A site that mixes exposed hydrocarbon with charge poses a particular chemical problem: a binder has to cover the nonpolar groups while leaving their charged neighbours either solvated or paired. The DUF3263 domain-containing protein of Amnibacterium flavum presents such a surface, with proline, small aliphatic side chains and a phenylalanine lying among arginines and glutamates. Here a helical minibinder of 79 residues is mutated against it. All structures and outcomes are computed predictions, and none has been measured.

Target sequence: MEDMLPPEELSLLTFQDTHPQHRGAKEAAIRTRFGIGSARFYQRVHSLVRRPDVVAEYPQLAFRILRLEESAEHRREERSRMRRVA

Starting binder sequence: MTEVERLVAALPPDDDPVEALFALYSRVLPRKLEAHARRLDAIPEAERRRAIRRFAREIRRIEAEFQAIIRREERRQRR

Structure prediction before any mutation:
């Protein structure tokens, strides 16, 4: 039983997978559970799902999170474009 | 010719070639993950640890190839 993700890192991925939508309650839960802000949380998750050892061990988990990141980027790009219209 | 080199060579011309390279990488990784997950489901459990290690090495190599190509393109744009 060696070489597993540290429990905290797996918890970050699992939390993201079960709480995909960003809401105010999620921000509070992130700070309470992990002791970090939402920006740091998303940066950690983004980094983790690109680690070769992580994606090799948990490909379905990583795939679902990567698909969510792709969709969220698309929505943010649309909102940014709408804001630029004067 | 590596898989990465083949994919990069097949990219259409782009006004922002660095951005096109990042976009290509973003498309490649999920496809590889999906195929890997299907492979793990299709092999005996005793073989899965070896398949996991092999895939991790493949992703490390692909990542390194993309980084090298992107850095080369970034240097070209600055000169």
């Amino acid at each position: 039983m060696e070489d597993m993700l540290p429990p905290e890192e797996l918890s970050l991925l699992t939390f993201q997978d079960t709480h995909p939508q960003h809401r105010g309650a999620k921000e509070a839960a992130i700070r309470t559970r992990f002791g970090i802000g939402s920006a740091r949380f998303y940066q950690r998750v983004h980094s983790l799902v690109r680690r070769p050892d992580v994606v090799a061990e948990y490909p379905q988990l990583a795939f679902r999170i990567l698909r969510l990141e792709e969709s969220a980027e698309h929505r943010r790009e649309e909102r940014s474009r709408m804001r630029r219209v004067a | 010719m590596t898989e990465v080199e083949r994919l990069v060579a097949a990219l259409p011309p782009d006004d922002d070639p660095v951005e096109a390279l990042f976009a290509l990488y973003s498309r490649v990784l999920p496809r590889k993950l999906e195929a890997h997950a299907r492979r793990l489901d299709a092999i005996p459990e005793a073989e899965r640890r070896r398949a996991i290690r092999r895939f991790a090495r493949e992703i490390r190599r692909i990542e390194a190839e993309f980084q090298a190509i992107i850095r080369r393109e970034e240097r070209r744009q600055r000169r």

The starting binder engages the target through two helices. On helix 2, L29 lies against target L66, P30 and E34 meet target F63, and L33 touches target V55, A62 and F63. Binder H36, A37 and L40 gather around target P59, with H36 also hydrogen bonding to the backbone of target A56. On helix 3, I52 and F55 contact target A56, while the binder's own A56, I59 and R60 reach target P52. Binder R49 forms a salt bridge with target E57. Each design is made from and compared with the reference, meaning the best design so far, which is initially this sequence.

P30I, in binder helix 2, ranks better than the starting design. The proline touches only target F63, whereas the isoleucine keeps that contact and extends to target L66 and E70. A larger aliphatic side chain plausibly covers more of this largely nonpolar patch, and removing proline also restores a backbone amide hydrogen to the helix. The mutation is carried forward into a new reference.

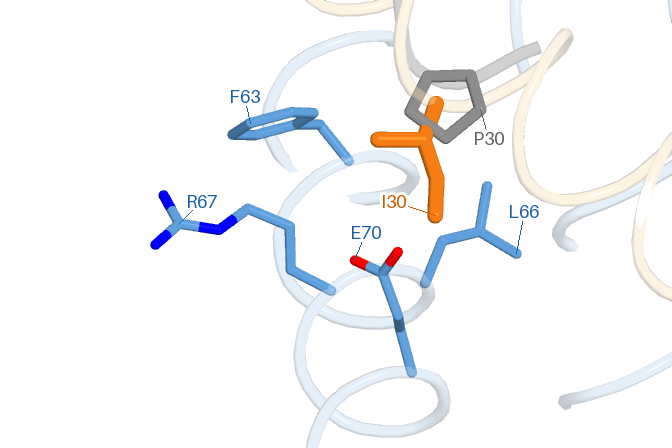
Binder mutation P30I beside target F63, L66, R67 and E70, with the old side chain in gray, the new one in orange and target residues in blue. Each close-up shows one of several predicted models, with close polar atoms joined by dashes; a bond that most other predictions lack is treated as absent in the text.

R60N is predicted to weaken binding greatly. In the reference, this helix 3 arginine rests against target P52; with asparagine, the model finds no reliable placement for the binder. Arginine has a long aliphatic stem that can lie along a proline ring, and the short, polar asparagine may be unable to replace it.

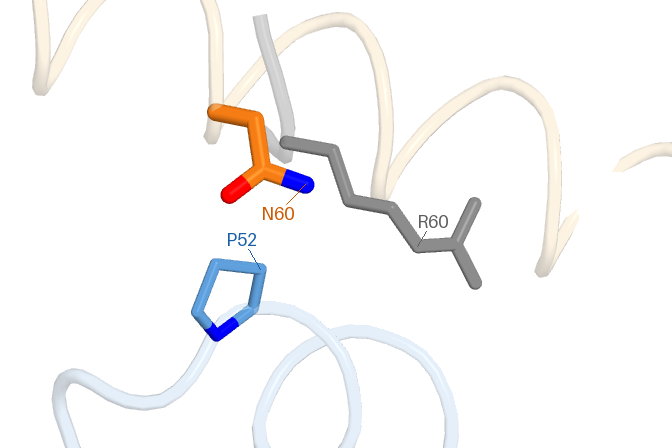
Binder mutation R60N near target P52.

F55G also ranks far worse. The binder's phenylalanine, on helix 3, covers target V55 and A56, and the glycine variant has no dependable bound structure. Glycine removes the whole side chain and favours helix poorly, so both lost nonpolar contact and a less stable helix could contribute.

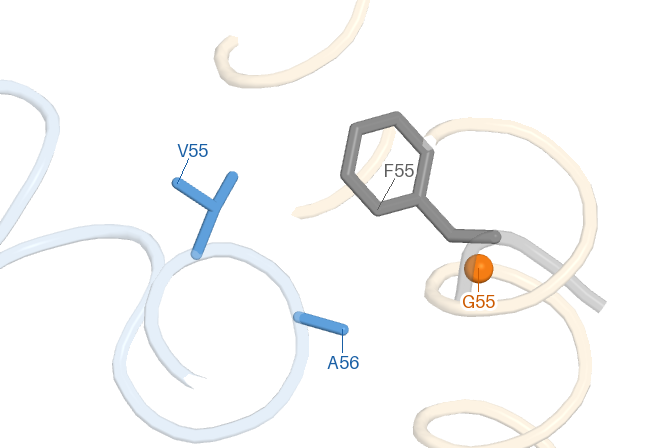
Binder mutation F55G with target V55 and A56.

S26Y leaves the ranking essentially unchanged. The helix 2 serine hydrogen bonds to target R50, and tyrosine keeps a hydrogen bond to that residue while adding contacts with target E70, R75 and E78. Elsewhere, binder V18 now meets target R79, and binder F22 and A23 meet target R75. A broader interface is thus not necessarily a better one, perhaps because covering charged side chains costs about as much in desolvation as it returns. The reference keeps S26.

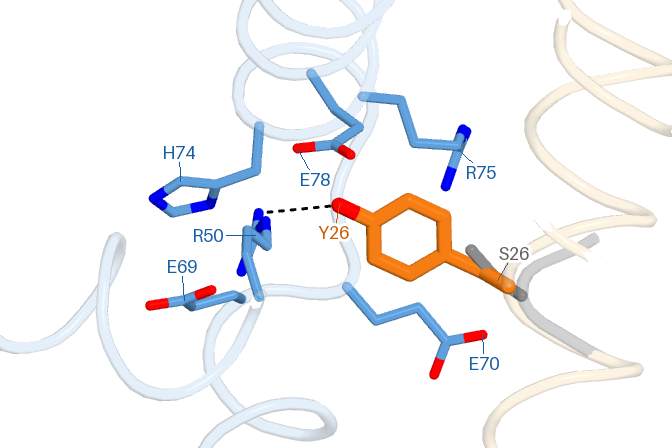
S26Y near target R50, E70, R75 and E78, with the old binder superposed on the new pose.

With F55L, binding is predicted to be severely impaired. The contacts of the binder's ring with target V55 and A56 give way to an uncertain pose. Leucine is hydrophobic and forms helices readily, so the result suggests that the size or flat shape of phenylalanine matters beyond those properties.

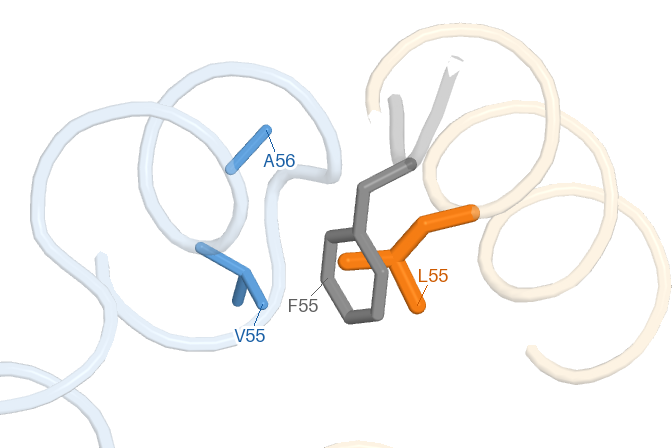
Binder mutation F55L next to target V55 and A56.

The combination of L33Q, A37Y and R49K ranks far below the reference. There, binder L33 contacts target V55, P59, A62 and F63, A37 sits against target P59, and R49 pairs with target E2, a different partner from the one it has in the starting design. The variant cannot be placed with confidence. An amide in a nonpolar patch or a bulky ring in alanine's place could each be costly, but their effects cannot be separated from one another or from that of the lysine.

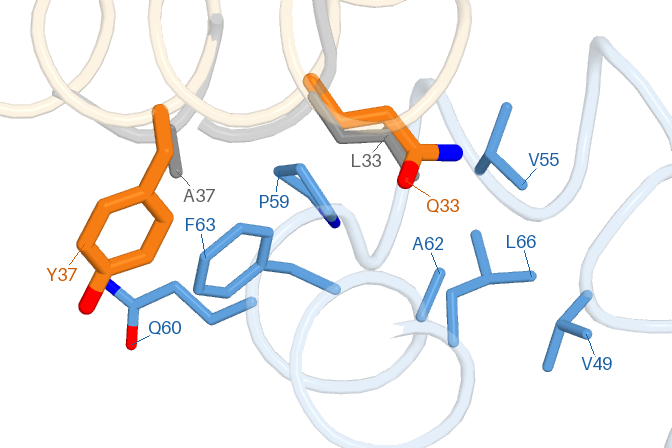
L33Q and A37Y near target V55, P59, A62 and F63, with the variant superposed on the earlier design's pose.

Together, I30P, L33V and F55L are predicted to weaken binding sharply. They alter the binder's contacts with target F63, L66 and E70, with the patch around target P59, and with target V55 and A56, and no convincing complex emerges. The design restores the less favourable proline and includes a leucine that is damaging alone, so it says little about valine at position 33.

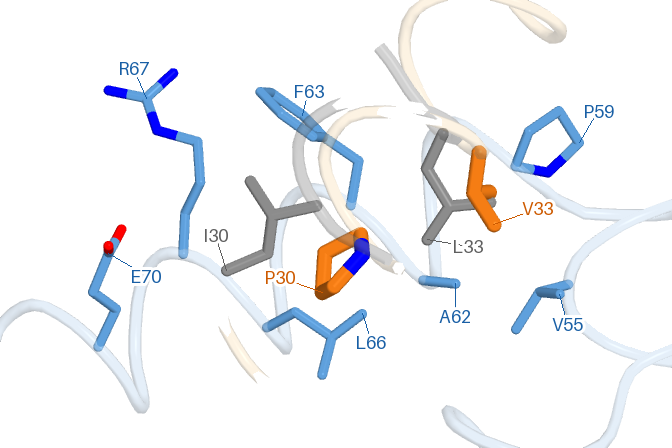
L33V and I30P near target V55, P59, F63 and L66, with the variant overlaid on the earlier design's pose.

A56L, on binder helix 3, ranks much worse. The alanine only grazes target P52 and A56, and replacing it with leucine leaves the binding mode unresolved. A light contact need not imply spare room: the small residue may be what lets the helix approach the target closely.

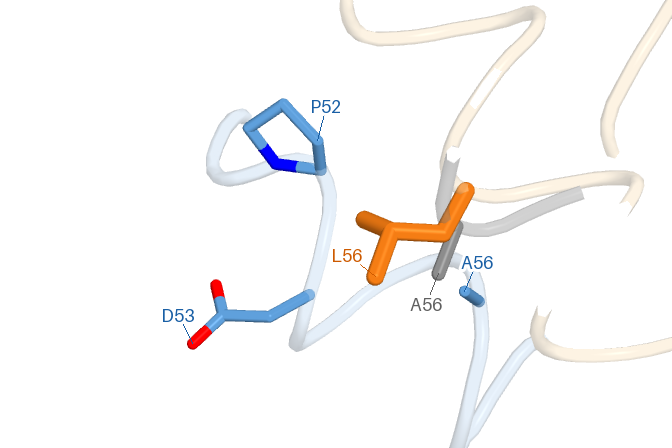
Binder mutation A56L facing target P52, D53 and A56.

A design carrying Y25F, I30V and R60K is predicted to impair binding substantially. In the reference, binder Y25 brushes target R50, I30 lies on target F63, L66 and E70, and R60 meets target P52. Each mutation is conservative, removing a hydroxyl, trimming a methyl group or exchanging one cation for another, yet together they leave no trustworthy pose. The loss cannot be assigned to any one of them.

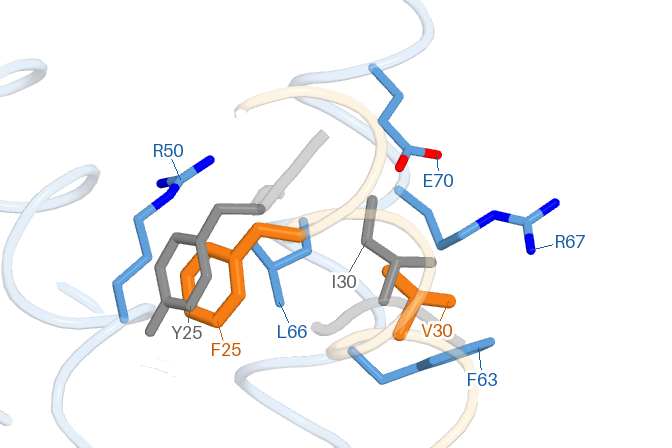
Binder mutations I30V and Y25F with target R50, F63, L66, R67 and E70.

I59V ranks worse, though by a smaller margin. At this helix 3 position, valine touches target P52 and V55 just as isoleucine does, so the identity of the partners does not explain the difference. The shorter side chain probably fills the space against them less completely, and I59 is retained.

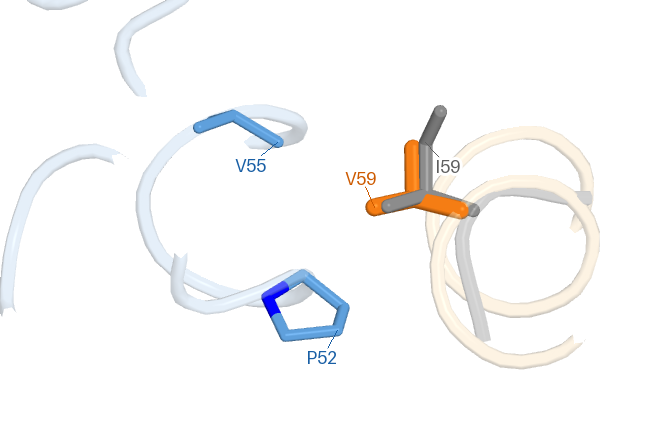
Binder mutation I59V against target P52 and V55.

F55M brings a large predicted weakening of binding. Where the binder's phenylalanine covers target V55 and A56, methionine yields no well-defined complex. It is long and nonpolar, but also narrow and flexible. Taken with the glycine and leucine results, this points to a preference for a broad, rigid ring over these small target residues.

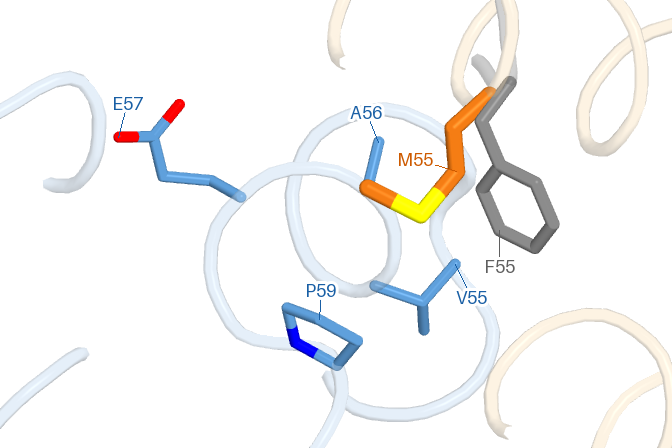
F55M near target V55, A56, E57 and P59, with the variant superposed on the earlier design's pose.

E34I, on helix 2, falls far below the reference in rank. The binder's glutamate lies against target F63, which might seem to invite a hydrophobic replacement, but with isoleucine the binder's position becomes uncertain. Glutamate may offer a useful combination of methylene groups for the ring and a charged tip for the solvent.

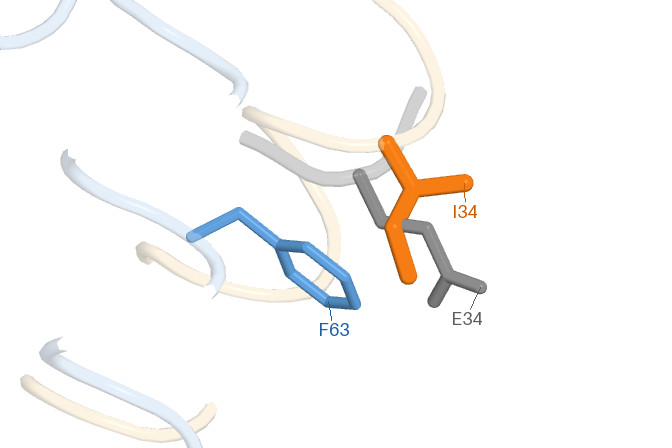
Binder mutation E34I beside target F63.

Combining F55M with E63D and E65Q, all on helix 3, is predicted to impair binding heavily. Binder E63 makes only marginal contact with target R50 and P52, and E65 has no persistent partner on the target. The pose is again unreliable, as it is when methionine alone replaces the ring over target V55 and A56. The other two mutations provide no rescue, and their own effects remain unknown.

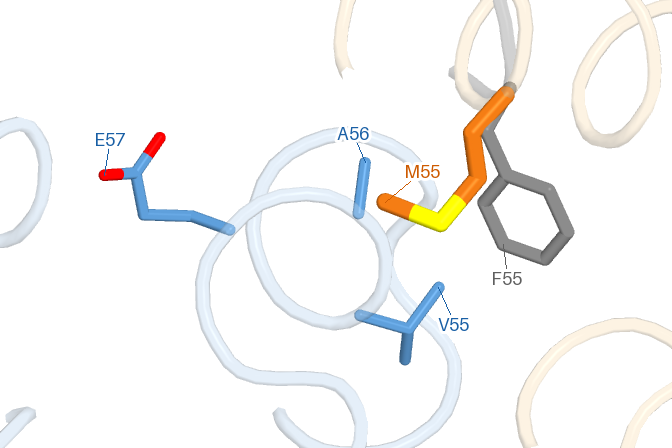
F55M with target V55, A56 and E57, the variant being overlaid on the earlier design's pose.

E34L ranks far worse as well. The binder glutamate's contact with target F63 is replaced by no credible bound arrangement. Leucine suits helices better than isoleucine does, so branching close to the backbone is unlikely to be the whole difficulty at this position. Both mutations remove the carboxylate.

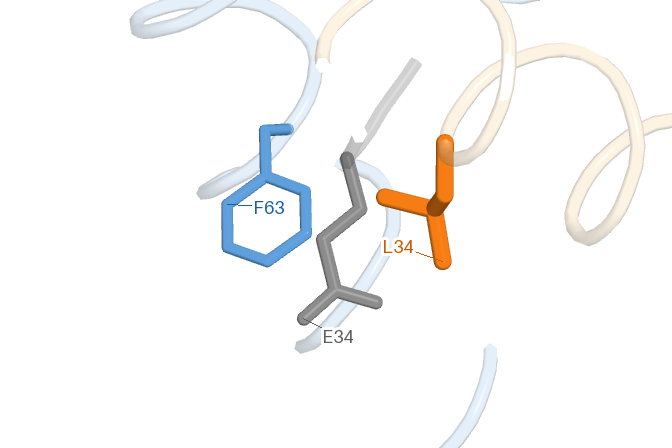
Binder mutation E34L beside target F63.

D14G, Y25R and F55M together are predicted to weaken binding drastically, and the complex is poorly determined. Binder D14 sits in a loop with no lasting target contact, Y25 lightly touches target R50, and F55 covers target V55 and A56. Arginine at position 25 could repel target R50, but F55M alone is sufficient for a loss of this kind.

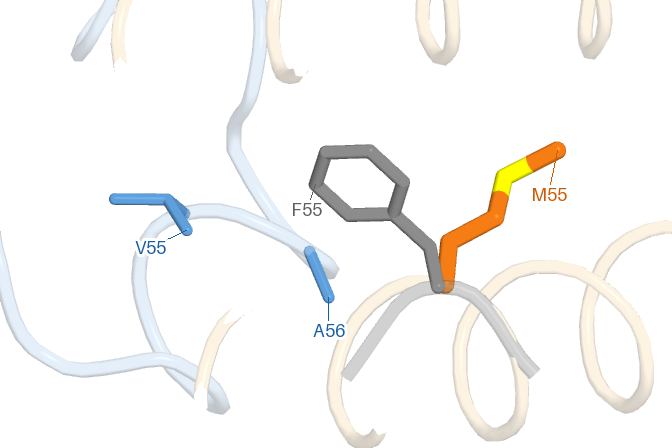
F55M near target V55 and A56, with the variant superposed on the earlier design's pose.

For E34N, the prediction is a marked impairment of binding. Asparagine keeps the binder position facing target F63 polar, but it is shorter and uncharged, and the pose is no longer secure. Polarity alone therefore seems insufficient. The charge or the unbranched reach of glutamate may matter, although its contact with F63 does not show which.

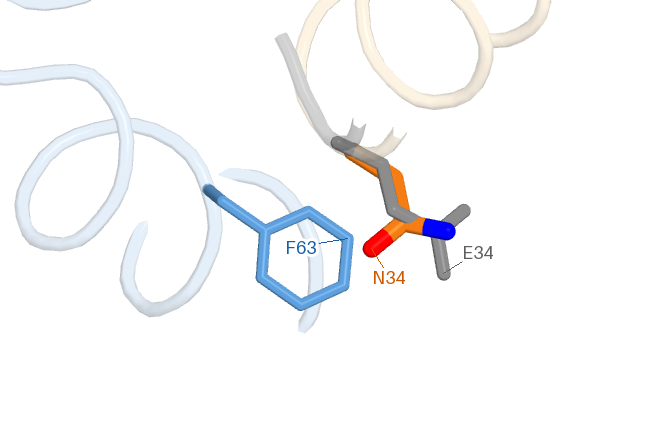
Binder mutation E34N next to target F63.

The set E34Y, L40I and R60L ranks far worse. The original binder residues contact target F63, P59 and P52, respectively, and the variant settles into no reliable pose. Although tyrosine could in principle stack on phenylalanine and leucine could cover proline, no net benefit appears. The result agrees with the sensitivity of positions 34 and 60 without isolating either.

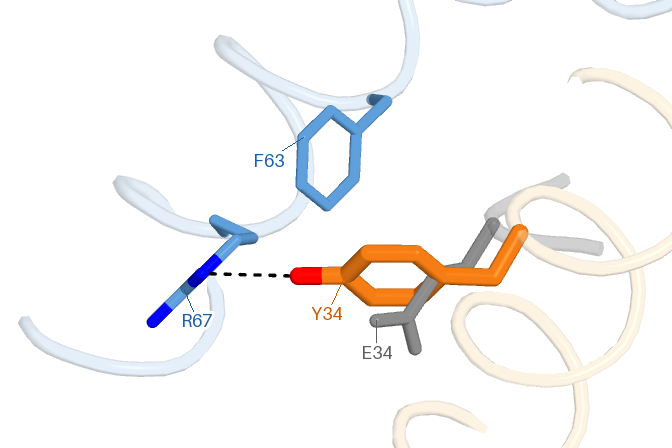
Binder mutation E34Y with target F63 and R67.

H36F, D41A and R49E are jointly predicted to weaken binding by a wide margin. Binder H36 lies on target A56 and P59 and hydrogen bonds to the A56 backbone, D41 skims target Q60, and R49 pairs with target E2. The variant's placement is doubtful. Phenylalanine cannot make the histidine's hydrogen bond, and glutamate reverses the charge facing E2, so more than one explanation is available.

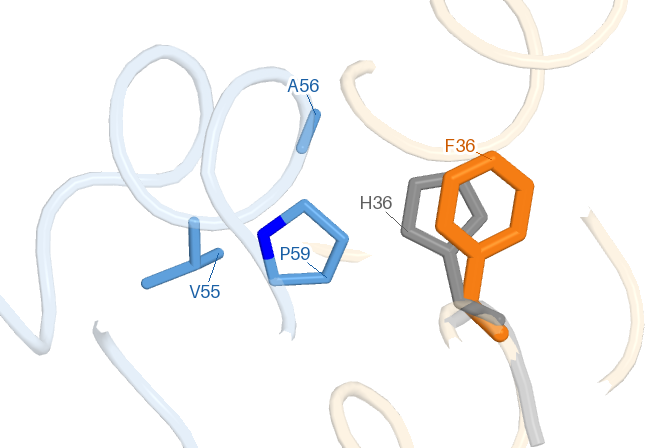
H36F near target V55, A56 and P59, with the variant overlaid on the earlier design's pose.

The design with L33A, I52K and A64R ranks far better and becomes the reference. Binder K52 keeps the isoleucine's contacts with target A56 and E57 and adds a salt bridge to E57, its aliphatic stem and charged tip suiting this boundary between nonpolar and acidic surface. Binder A33 only lightly touches target V55, P59 and F63, and no longer reaches target A62. Position 64 has no consistent target contact before or after mutation. The salt bridge is an attractive explanation, and the smaller residue at 33 may let the helix seat more comfortably, but none of the three mutations is tested alone.

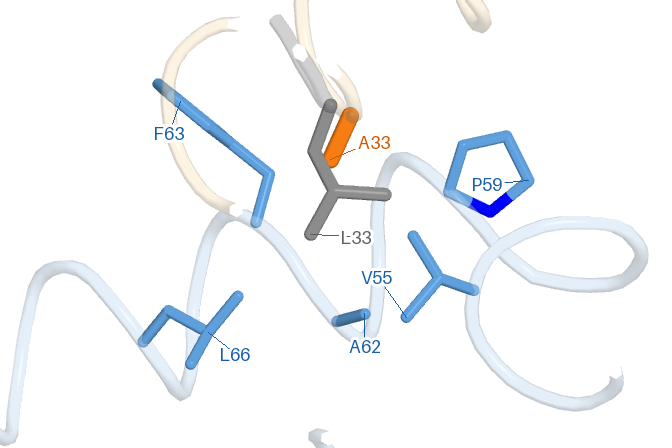
Binder mutation L33A facing target V55, P59, A62, F63 and L66.

This design, carrying P30I, L33A, I52K and A64R, is the best overall. It ranks far above the starting binder, and its interface is predicted with confidence.

Final binder sequence: MTEVERLVAALPPDDDPVEALFALYSRVLIRKAEAHARRLDAIPEAERRRAKRRFAREIRRIEREFQAIIRREERRQRR

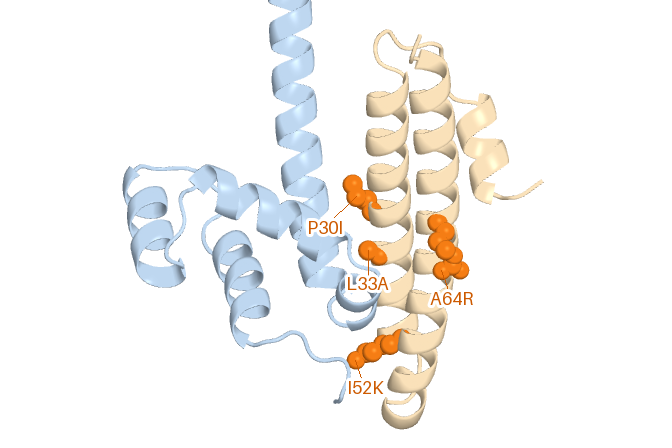
The whole final complex, with the target in pale blue, the binder in pale orange and side chains that differ from the start as orange spheres.

Against this target, the predictions favour two helices whose side chains closely match a largely nonpolar surface and its charged margins. On binder helix 2, they favour isoleucine over proline at 30, where it finally contacts target F63, L66, R67 and E70, and glutamate at 34 against F63. Binder H36, A37 and L40 surround target P59, with H36 retaining its backbone hydrogen bond, although these positions are tested only in combinations. Binder S26 hydrogen bonds to target R50, and L29 rests against it. On helix 3, the preferences are phenylalanine at 55 over target V55 and A56, a small residue at 56, and isoleucine at 59 and arginine at 60 against target P52. Lysine at 52, paired with target E57, is favoured as part of a set with alanine at 33 and arginine at 64.

The predictions disfavour replacing the binder's F55 with glycine or an aliphatic side chain, exchanging E34 for a hydrophobic or short neutral residue, enlarging A56 to leucine, and shortening I59 or R60. Extending the interface with tyrosine at 26 brings no predicted gain, and binder E19 remains close to the like charge of target E73, an untested possible liability. Throughout, the fit of each side chain appears to count for more than added bulk or hydrophobicity.